# Mutations in a minibinder designed against a HicB family antitoxin

The target was a type II toxin-antitoxin system HicB family antitoxin from the Terrabacteria group.

Target sequence: MKTKTREAKTLKDYLKFQYPITLYPEIEGGYTVEIKELPGCITQGETLEEALEMIEDAKTAWITVNLELGNPIPLPSTERKYSGRFVVRLPSTLHQQLAEEAERNGVSLNQMVSTLLAERHGKNSRL

Starting binder sequence: QKKKKKTKKKRFSRRDIRVANFFLQLFLFFYKLIRKKAKKNGDEESLQEAKELLKFFLEGFKGDFSPDSFRDLFRKFRRLFFKLK

Computed backbone of the complex, before any changes:
Amino acid sequence: MKTKTREAKTLKDYLKFQYPITLYPEIEGGYTVEIKELPGCITQGETLEEALEMIEDAKTAWITVNLELGNPIPLPSTERKYSGRFVVRLPSTLHQQLAEEAERNGVSLNQMVSTLLAERHGKNSRL
Amino acid sequence: QKKKKKTKKKRFSRRDIRVANFFLQLFLFFYKLIRKKAKKNGDEESLQEAKELLKFFLEGFKGDFSPDSFRDLFRKFRRLFFKLK
């Protein structure tokens, strides 16, 4: 009865994710390897093969430790899902101007902002 | 001229990387042994103490690789391990 059910990801789930790795060949030979999205997940090997094995071990240990401690583990950028919802902080005067403009046009603030972002993004995509 | 920068994030030397990775593997090895023994004995206090030590290591691993700090943590892990029968 120790805990409620929750849909927590397990070590096995995290090991399926493809976190980008970064390799740094060293002038004296060997390689330093890190997973930038897992802060502190870094290792070194004398050969490329060894370095790749060592970073997989470091990734496993990193994730295991953070799961044991209950710390959040970042998803890799390749696994992000975009819900379409995010929080924006605006200067209060801009917030007021947009809200008043939305009211005058009979739309929600959210709809007005969505439209403005879409229009601006379309221009930048072509240029 | 301007942006010099940015983060003061500590850079890891090649030696610091080897030392940190060694301690990560060592502490995880001892933690797993302590967890197994503590669960077998029903000793939740030792398990909680081992988790606290692991937490302190992880915080140092992210920001500061002081050898003295890791040595102190290793002594505490070793003491906890030998306290379990």
């Amino acid at each position: 009865m120790k805990t409620k059910t929750r849909e927590a990801k397990t070590l096995k789930d995290y090991l399926k994710f493809q976190y980008p790795i970064t390799l740094y060949p060293e002038i004296e030979g060997g390689y330093t390897v890190e997973i930038k999205e897992l802060p502190g997940c870094i290792t070194q090997g004398e050969t490329l093969e060894e370095a790749l094995e060592m970073i997989e071990d470091a990734k496993t240990a990193w994730i295991t430790v953070n799961l044991e401690l209950g710390n959040p583990i970042p998803l890799p950028s390749t696994e992000r899902k975009y819900s379409g919802r995010f929080v924006v902080r605006l200067p209060s005067t801009l917030h007021q101007q947009l809200a008043e403009e939305a009211e005058r046009n009979g739309v929600s603030l959210n709809q007005m902002v969505s439209t403005l972002l879409a229009e601006r993004h379309g221009k930048n995509s072509r240029l | 001229q301007k942006k010099k920068k940015k983060t003061k994030k500590k850079r890891f030397s090649r030696r610091d990387i080897r030392v940190a990775n060694f301690f990560l593997q060592l502490f995880l090895f001892f933690y797993k042994l302590i967890r197994k023994k503590a669960k077998k004995n029903g000793d939740e206090e030792s398990l909680q103490e081992a988790k606290e030590l692991l937490k302190f290591f992880l915080e140092g691993f992210k920001g500061d690789f002081s050898p003295d700090s890791f040595r102190d943590l290793f002594r505490k892990f070793r003491r906890l391990f030998f306290k379990l029968k």

All structures and binding changes here were computed, not measured, and reflect how a prediction model rated each mutant's interface.

## The binder helices and the target's helical face

The first mutant, with leucine in place of binder Gln25 and glycine in place of Lys55, ranked lower than the starting design, which remained the baseline. Neither was placed reliably on the target, so contacts could not explain the difference.

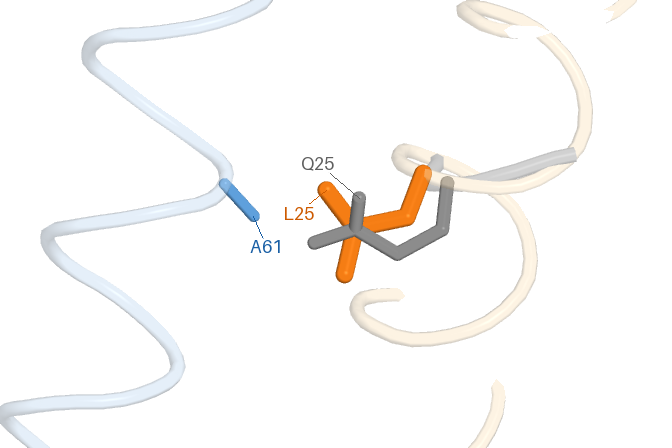
Leucine in place of Gln25 near target Ala61, with the old binder laid onto the new pose (old side chain gray, new orange, target residues blue). Only one of the repeated predictions is pictured each time, with dashes for its possible hydrogen bonds; the text follows the consensus of the predictions, so the two can differ.

Lysine in place of Arg35, with alanine in place of Lys55, was predicted to be advantageous and became the baseline. A defined binding mode emerged, in which binder Lys35 formed a salt bridge with target Glu68 and Ala55 rested against target Leu69. A methyl group plausibly suited that leucine better than a long, charged side chain, although the two mutations were not separated.

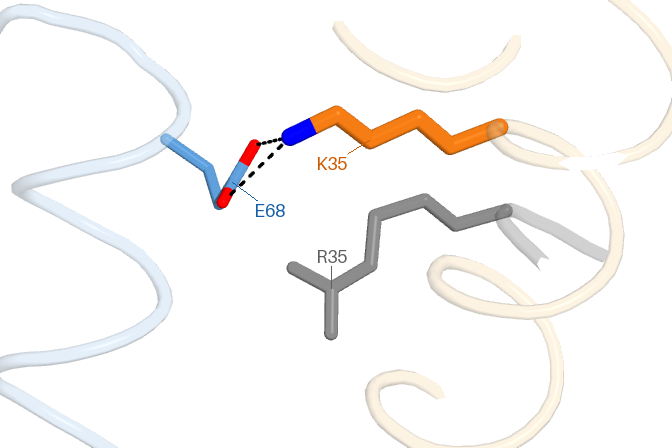
Lysine in place of Arg35, shown with target Glu68.

With leucine in place of Lys51 and asparagine in place of Ala55, the modelled interface deteriorated, and the mutant was set aside. Binder Lys51 had grazed target Glu68 and Leu69, and Ala55 had sat against the latter, but the mutant lacked a dependable placement. Removing a positive charge near the glutamate or putting an amide beside the leucine could have been responsible.

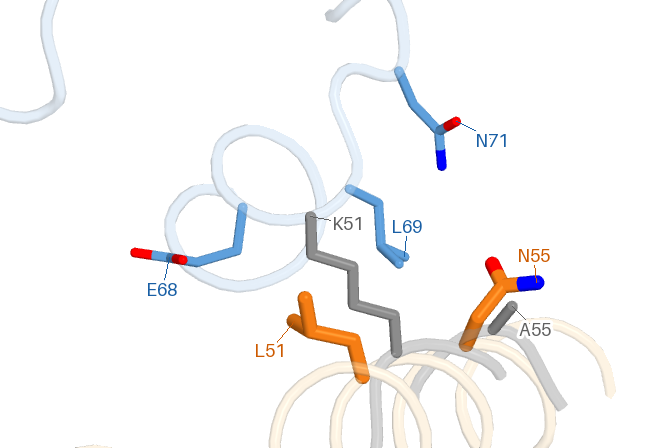
Leucine in place of Lys51 and asparagine in place of Ala55, with target Glu68, Leu69 and Asn71.

## The target's strands and neighboring loops

Lysine in place of Arg14, together with isoleucine in place of Phe61, ranked higher and was carried forward. Like the arginine, binder Lys14 lay against target Glu26 and Glu28 and hydrogen-bonded to the Gly29 backbone, but it also reached Gln44. It thus kept a positive charge in an acidic region, perhaps with a better fit. Binder Ile61 met target Gly40 as the phenylalanine had, and its share of the gain was unknown.

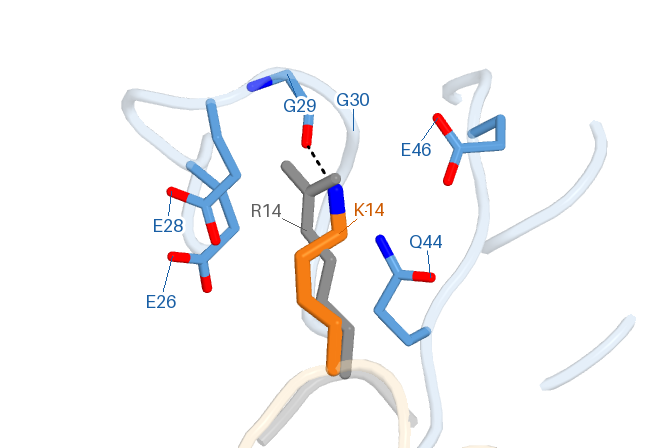
Lysine in place of Arg14 among target Glu26, Glu28, Gly29, Gln44 and Glu46.

Glutamate in place of Lys14 and valine in place of Arg18 were predicted to be severely damaging. Binder Arg18 had made a hydrogen bond to target Gln44 and a salt bridge with Glu46. The mutant, which could not be positioned with confidence, removed both positive charges and introduced a negative one, probably inviting repulsion from the target's glutamates.

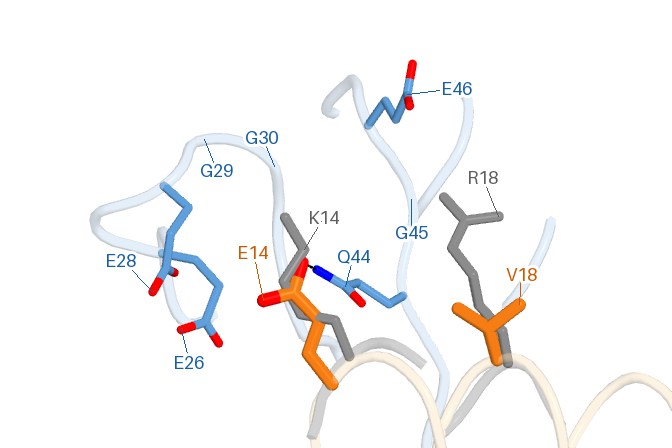
Glutamate in place of Lys14 and valine in place of Arg18, near target Glu26, Glu28, Gln44 and Glu46.

The modelled interface also deteriorated sharply with threonine in place of Ile17 and isoleucine in place of Ala55, leaving no clear binding mode. Binder Ile17 had covered target Ile42, Thr43 and Gln44, while Ala55 only skimmed Leu69 in this baseline. A hydroxyl may have suited the strand surface poorly, or the branched isoleucine may have crowded position 55.

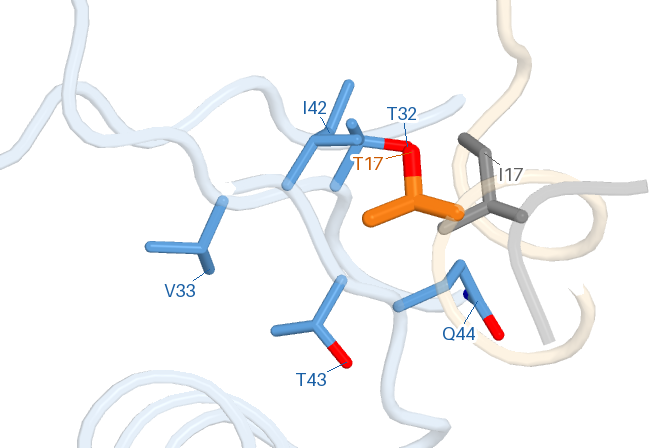
Threonine in place of Ile17, laid onto the earlier pose beside target Ile42, Thr43 and Gln44.

A mutant carrying glutamate in place of Ile17 and methionine in place of Leu54 ranked far lower. Binder Leu54 had nestled against target Val65 and Leu69, so both mutations altered nonpolar contacts, and the predicted placement became unreliable. Methionine was the conservative change, making a carboxylate against target Ile42 the likelier cause.

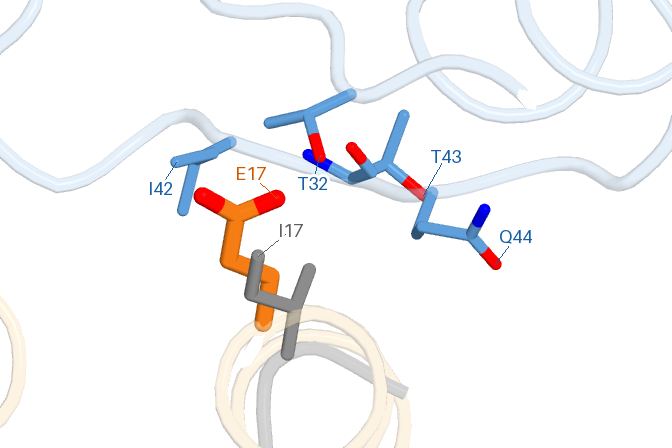
Glutamate in place of Ile17, laid onto the earlier pose beside target Thr32, Ile42, Thr43 and Gln44.

## The first binder helix across the target's helix and strands

Methionine in place of Gln1, with isoleucine in place of Leu28, was predicted to be damaging, and the baseline stood. Binder position 1 made no lasting contact either way. Leu28 had touched target Ala61 and Thr64, whereas Ile28 touched Ala61 and Val65, and binder Gln25 lost its hydrogen bond to the target Asp57 backbone. Branching close to the main chain may have shifted how the helix sat.

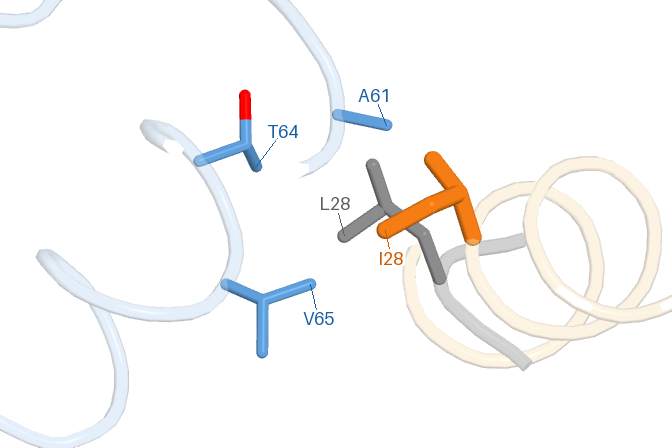
Isoleucine in place of Leu28 against target Ala61, Thr64 and Val65.

Tyrosine in place of Lys14 and arginine in place of Leu58 caused the modelled interface to deteriorate greatly, with no trustworthy arrangement remaining. Binder Leu58 had leaned on target Val65. The pair removed a positive charge from the acidic region and added one to a nonpolar patch, and either mismatch could have contributed.

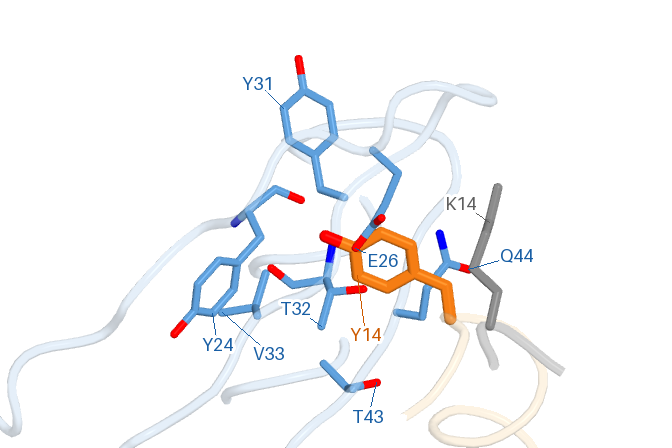
Tyrosine in place of Lys14, laid onto the earlier pose near target Tyr24, Glu26, Thr32 and Gln44.

Combining phenylalanine in place of Lys14 with isoleucine in place of Lys35 gave a much lower ranking and an uncertain placement. Neither hydrophobic side chain could reproduce what the binder's lysines had supplied: a hydrogen bond to the target Gly29 backbone and a salt bridge with target Glu68, respectively.

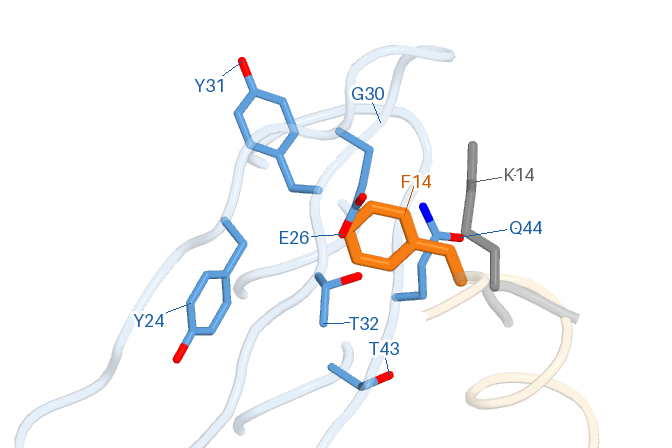
Phenylalanine in place of Lys14, laid onto the earlier pose near target Tyr24, Glu26, Thr32 and Gln44.

Tyrosine in place of Ile17, paired with histidine in place of Arg18, was predicted to be highly damaging. No binding mode was well supported. The tyrosine ring may have been too large to lie over target Ile42 and Thr43, and histidine, shorter than arginine and mostly neutral, was a poor substitute opposite target Glu46.

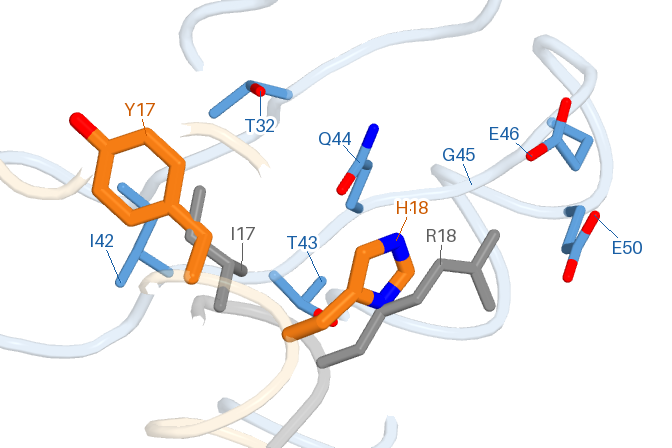
Tyrosine in place of Ile17 and histidine in place of Arg18, near target Ile42, Thr43, Gln44 and Glu46.

Glutamate in place of Lys14, this time with valine in place of Leu24, ranked far below the baseline and left the binder's position unresolved. The glutamate again put a like charge by target Glu26 and Glu28, while the valine shortened a binder side chain that had rested on target Ala61.

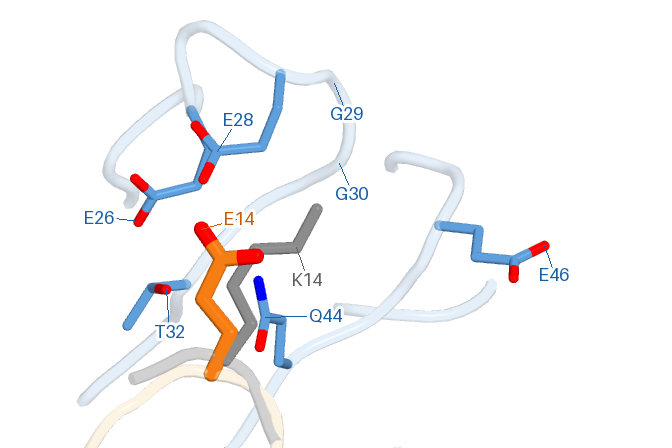
Glutamate in place of Lys14 near target Glu26, Glu28, Gly29 and Glu46.

With valine in place of Leu24 and phenylalanine in place of Lys62, the modelled interface deteriorated. Binder Val24 scarcely reached target Ala61, and Phe62 lay on target Gly40, whereas the lysine had brushed Pro39. Binder Ala55 settled onto target Leu69, but Arg18 lost its hydrogen bond to target Gln44, Asn21 its packing on Thr43, and Gln25 its bond to the Asp57 backbone. Because a defined complex survived with Val24, Glu14 was probably the larger problem in the preceding mutant.

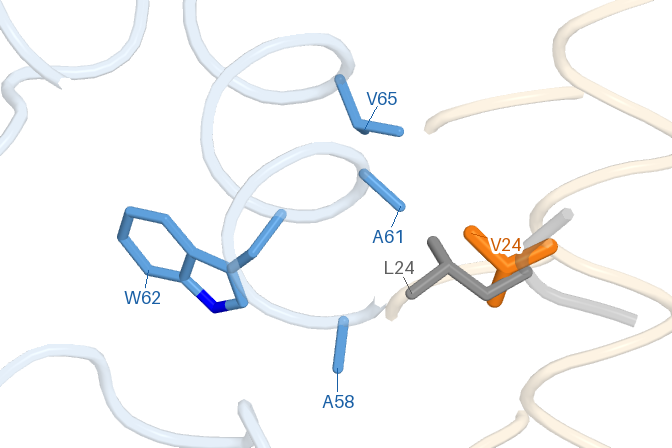
Valine in place of Leu24 beside target Ala58, Ala61, Trp62 and Val65.

Histidine in place of Lys14 and phenylalanine in place of Leu54 were together predicted to be very damaging, and no convincing complex resulted. Histidine lacked the lysine's reach and dependable charge, and a rigid ring may have fitted poorly where binder Leu54 had met target Val65 and Leu69.

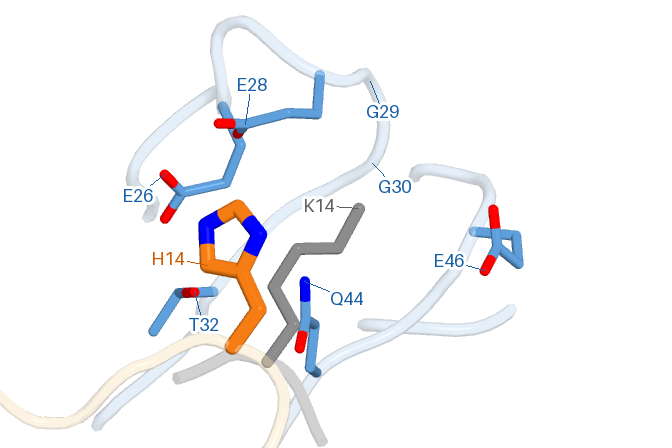
Histidine in place of Lys14 near target Glu26, Glu28, Gly29 and Gln44.

The mutant with glutamine in place of Lys14 and leucine in place of Ala55 ranked much lower, again without a reliable placement. Glutamine could still donate a hydrogen bond, so the result was consistent with a need for positive charge at binder position 14. Extra bulk beside target Leu69 was another possible cause.

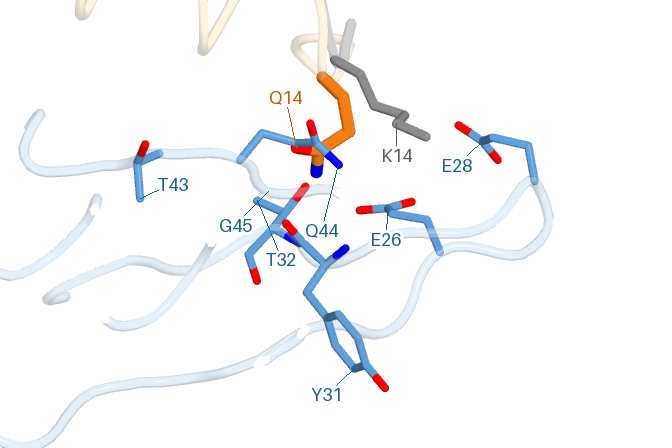
Glutamine in place of Lys14, laid onto the earlier pose near target Glu26, Glu28, Thr32 and Gln44.

## The target's Ile42 strand and adjoining helix

With alanine in place of Ile17 and glutamine in place of Asn41, the modelled interface improved markedly, and this mutant became the baseline. Binder Ala17 kept the contacts with target Ile42 and Thr43 but no longer touched Gln44. Binder Phe12 now packed against target Glu34 and Ile42, and Lys14 against Thr32, although Arg18 gave up its bonds to target Gln44 and Glu46. Binder position 41 had no persistent contact before or after. This suggested, without isolating the effect, that the small alanine let neighboring residues settle closer to the strands.

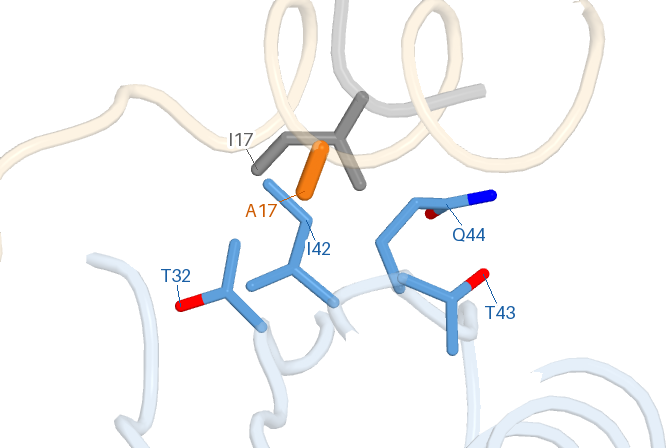
Alanine in place of Ile17 over target Thr32, Ile42, Thr43 and Gln44.

Methionine in place of Lys32 and asparagine in place of Leu58 were predicted to be tolerated, with essentially no change in ranking, and were not adopted. Binder Met32 lay against target Glu68, whereas the lysine had grazed Thr64. Binder Asn58 retained the contact with target Val65, reached Leu69 and hydrogen-bonded to Asn66. Binder Ala55 took over from Lys51 in packing on target Leu69, so the added contacts brought no net predicted benefit.

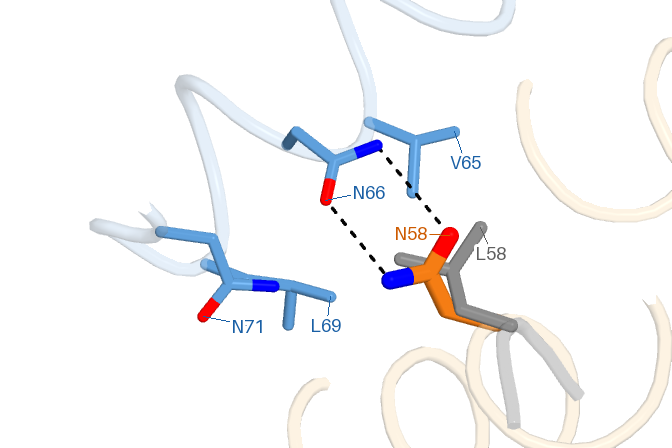
Asparagine in place of Leu58 with target Val65, Asn66, Leu69 and Asn71.

Leucine in place of Gln25, combined with asparagine in place of Leu58, ranked lower. Binder Asn58 made the same contacts as in the preceding mutant, and Ala55 again replaced Lys51 against target Leu69, which pointed toward position 25. Binder Leu25 could not hydrogen-bond to the target Asp57 backbone and only brushed Ala61. Binder Lys14 also drew away from target Thr32.

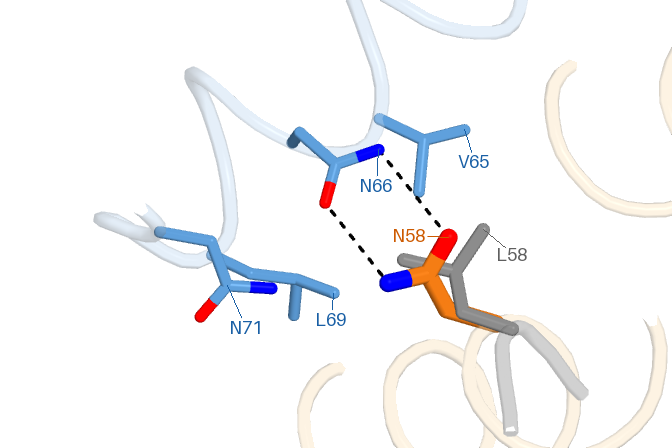
Asparagine in place of Leu58, shown beside target Val65, Asn66, Leu69 and Asn71.

Serine in place of Asn21, with asparagine in place of Gln25, was predicted to be damaging. Binder Ser21 preserved the hydrogen bond and packing with target Thr43 but lost Ala58. Binder Asn25 made only glancing contact with target Asp57 and Ala61, apparently being too short for the backbone hydrogen bond. Binder Phe12, Lys14 and Ala20 also lost contact with target Glu34, Thr32 and Ile42, respectively.

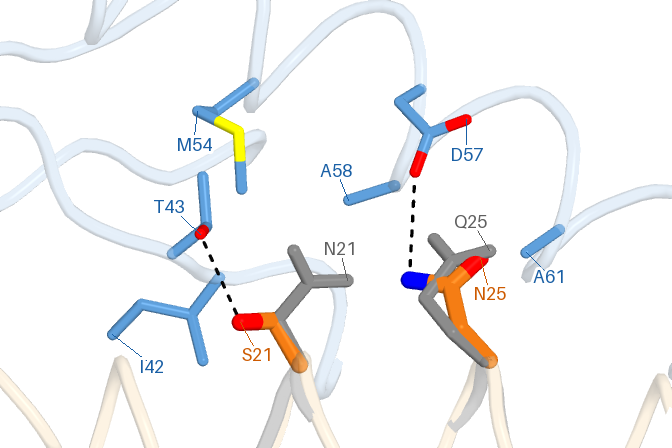
Serine in place of Asn21 and asparagine in place of Gln25, near target Thr43, Asp57, Ala58 and Ala61.

## The interface as a whole

The best design was the baseline established by Ala17 and Gln41, which also carried Lys14, Lys35, Ala55 and Ile61. It ranked far above the starting design, and its interface was predicted with confidence.

Final binder sequence: QKKKKKTKKKRFSKRDARVANFFLQLFLFFYKLIKKKAKKQGDEESLQEAKELLAFFLEGIKGDFSPDSFRDLFRKFRRLFFKLK

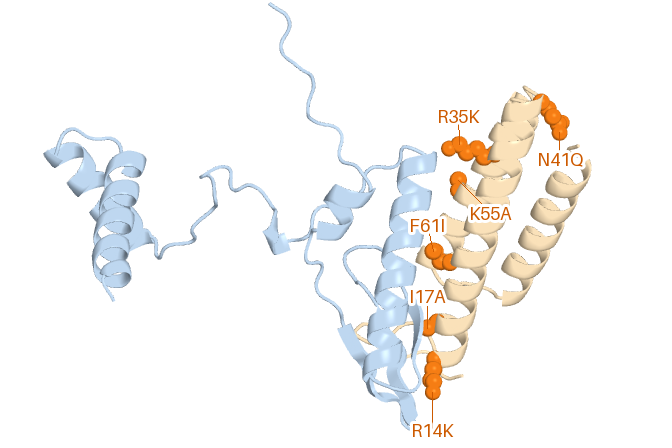
The final complex, with the target pale blue, the binder pale orange and side chains that differ from the start as orange spheres.

Because mutations came in pairs, the preferences at individual positions remained inferences. The predictions favored positive charges facing the target's glutamates. In the final model, binder Lys10 paired with target Glu26, Lys14 with Glu46 and the Gly29 backbone, and Lys35 with Glu68, which also accepted a hydrogen bond from binder Tyr31. Every mutant with an acidic, aromatic or neutral residue at position 14 ranked far lower.

Over the target's strands, the predictions favored a small nonpolar residue at binder position 17, with Phe12 and Ala20 helping to cover target Ile42. Binder Asn21 and Gln25 supplied polar side chains of suitable length for target Thr43 and the Asp57 backbone. Along the target helix from Ala58 to Leu69, leucines at binder positions 24, 28 and 54 were preferred, with alanine at 55, while position 58 appeared to accept leucine or asparagine. The predictions argued against bulk or polarity at 17 and 55, valine at 24, isoleucine at 28, and loss of the hydrogen bond from Gln25.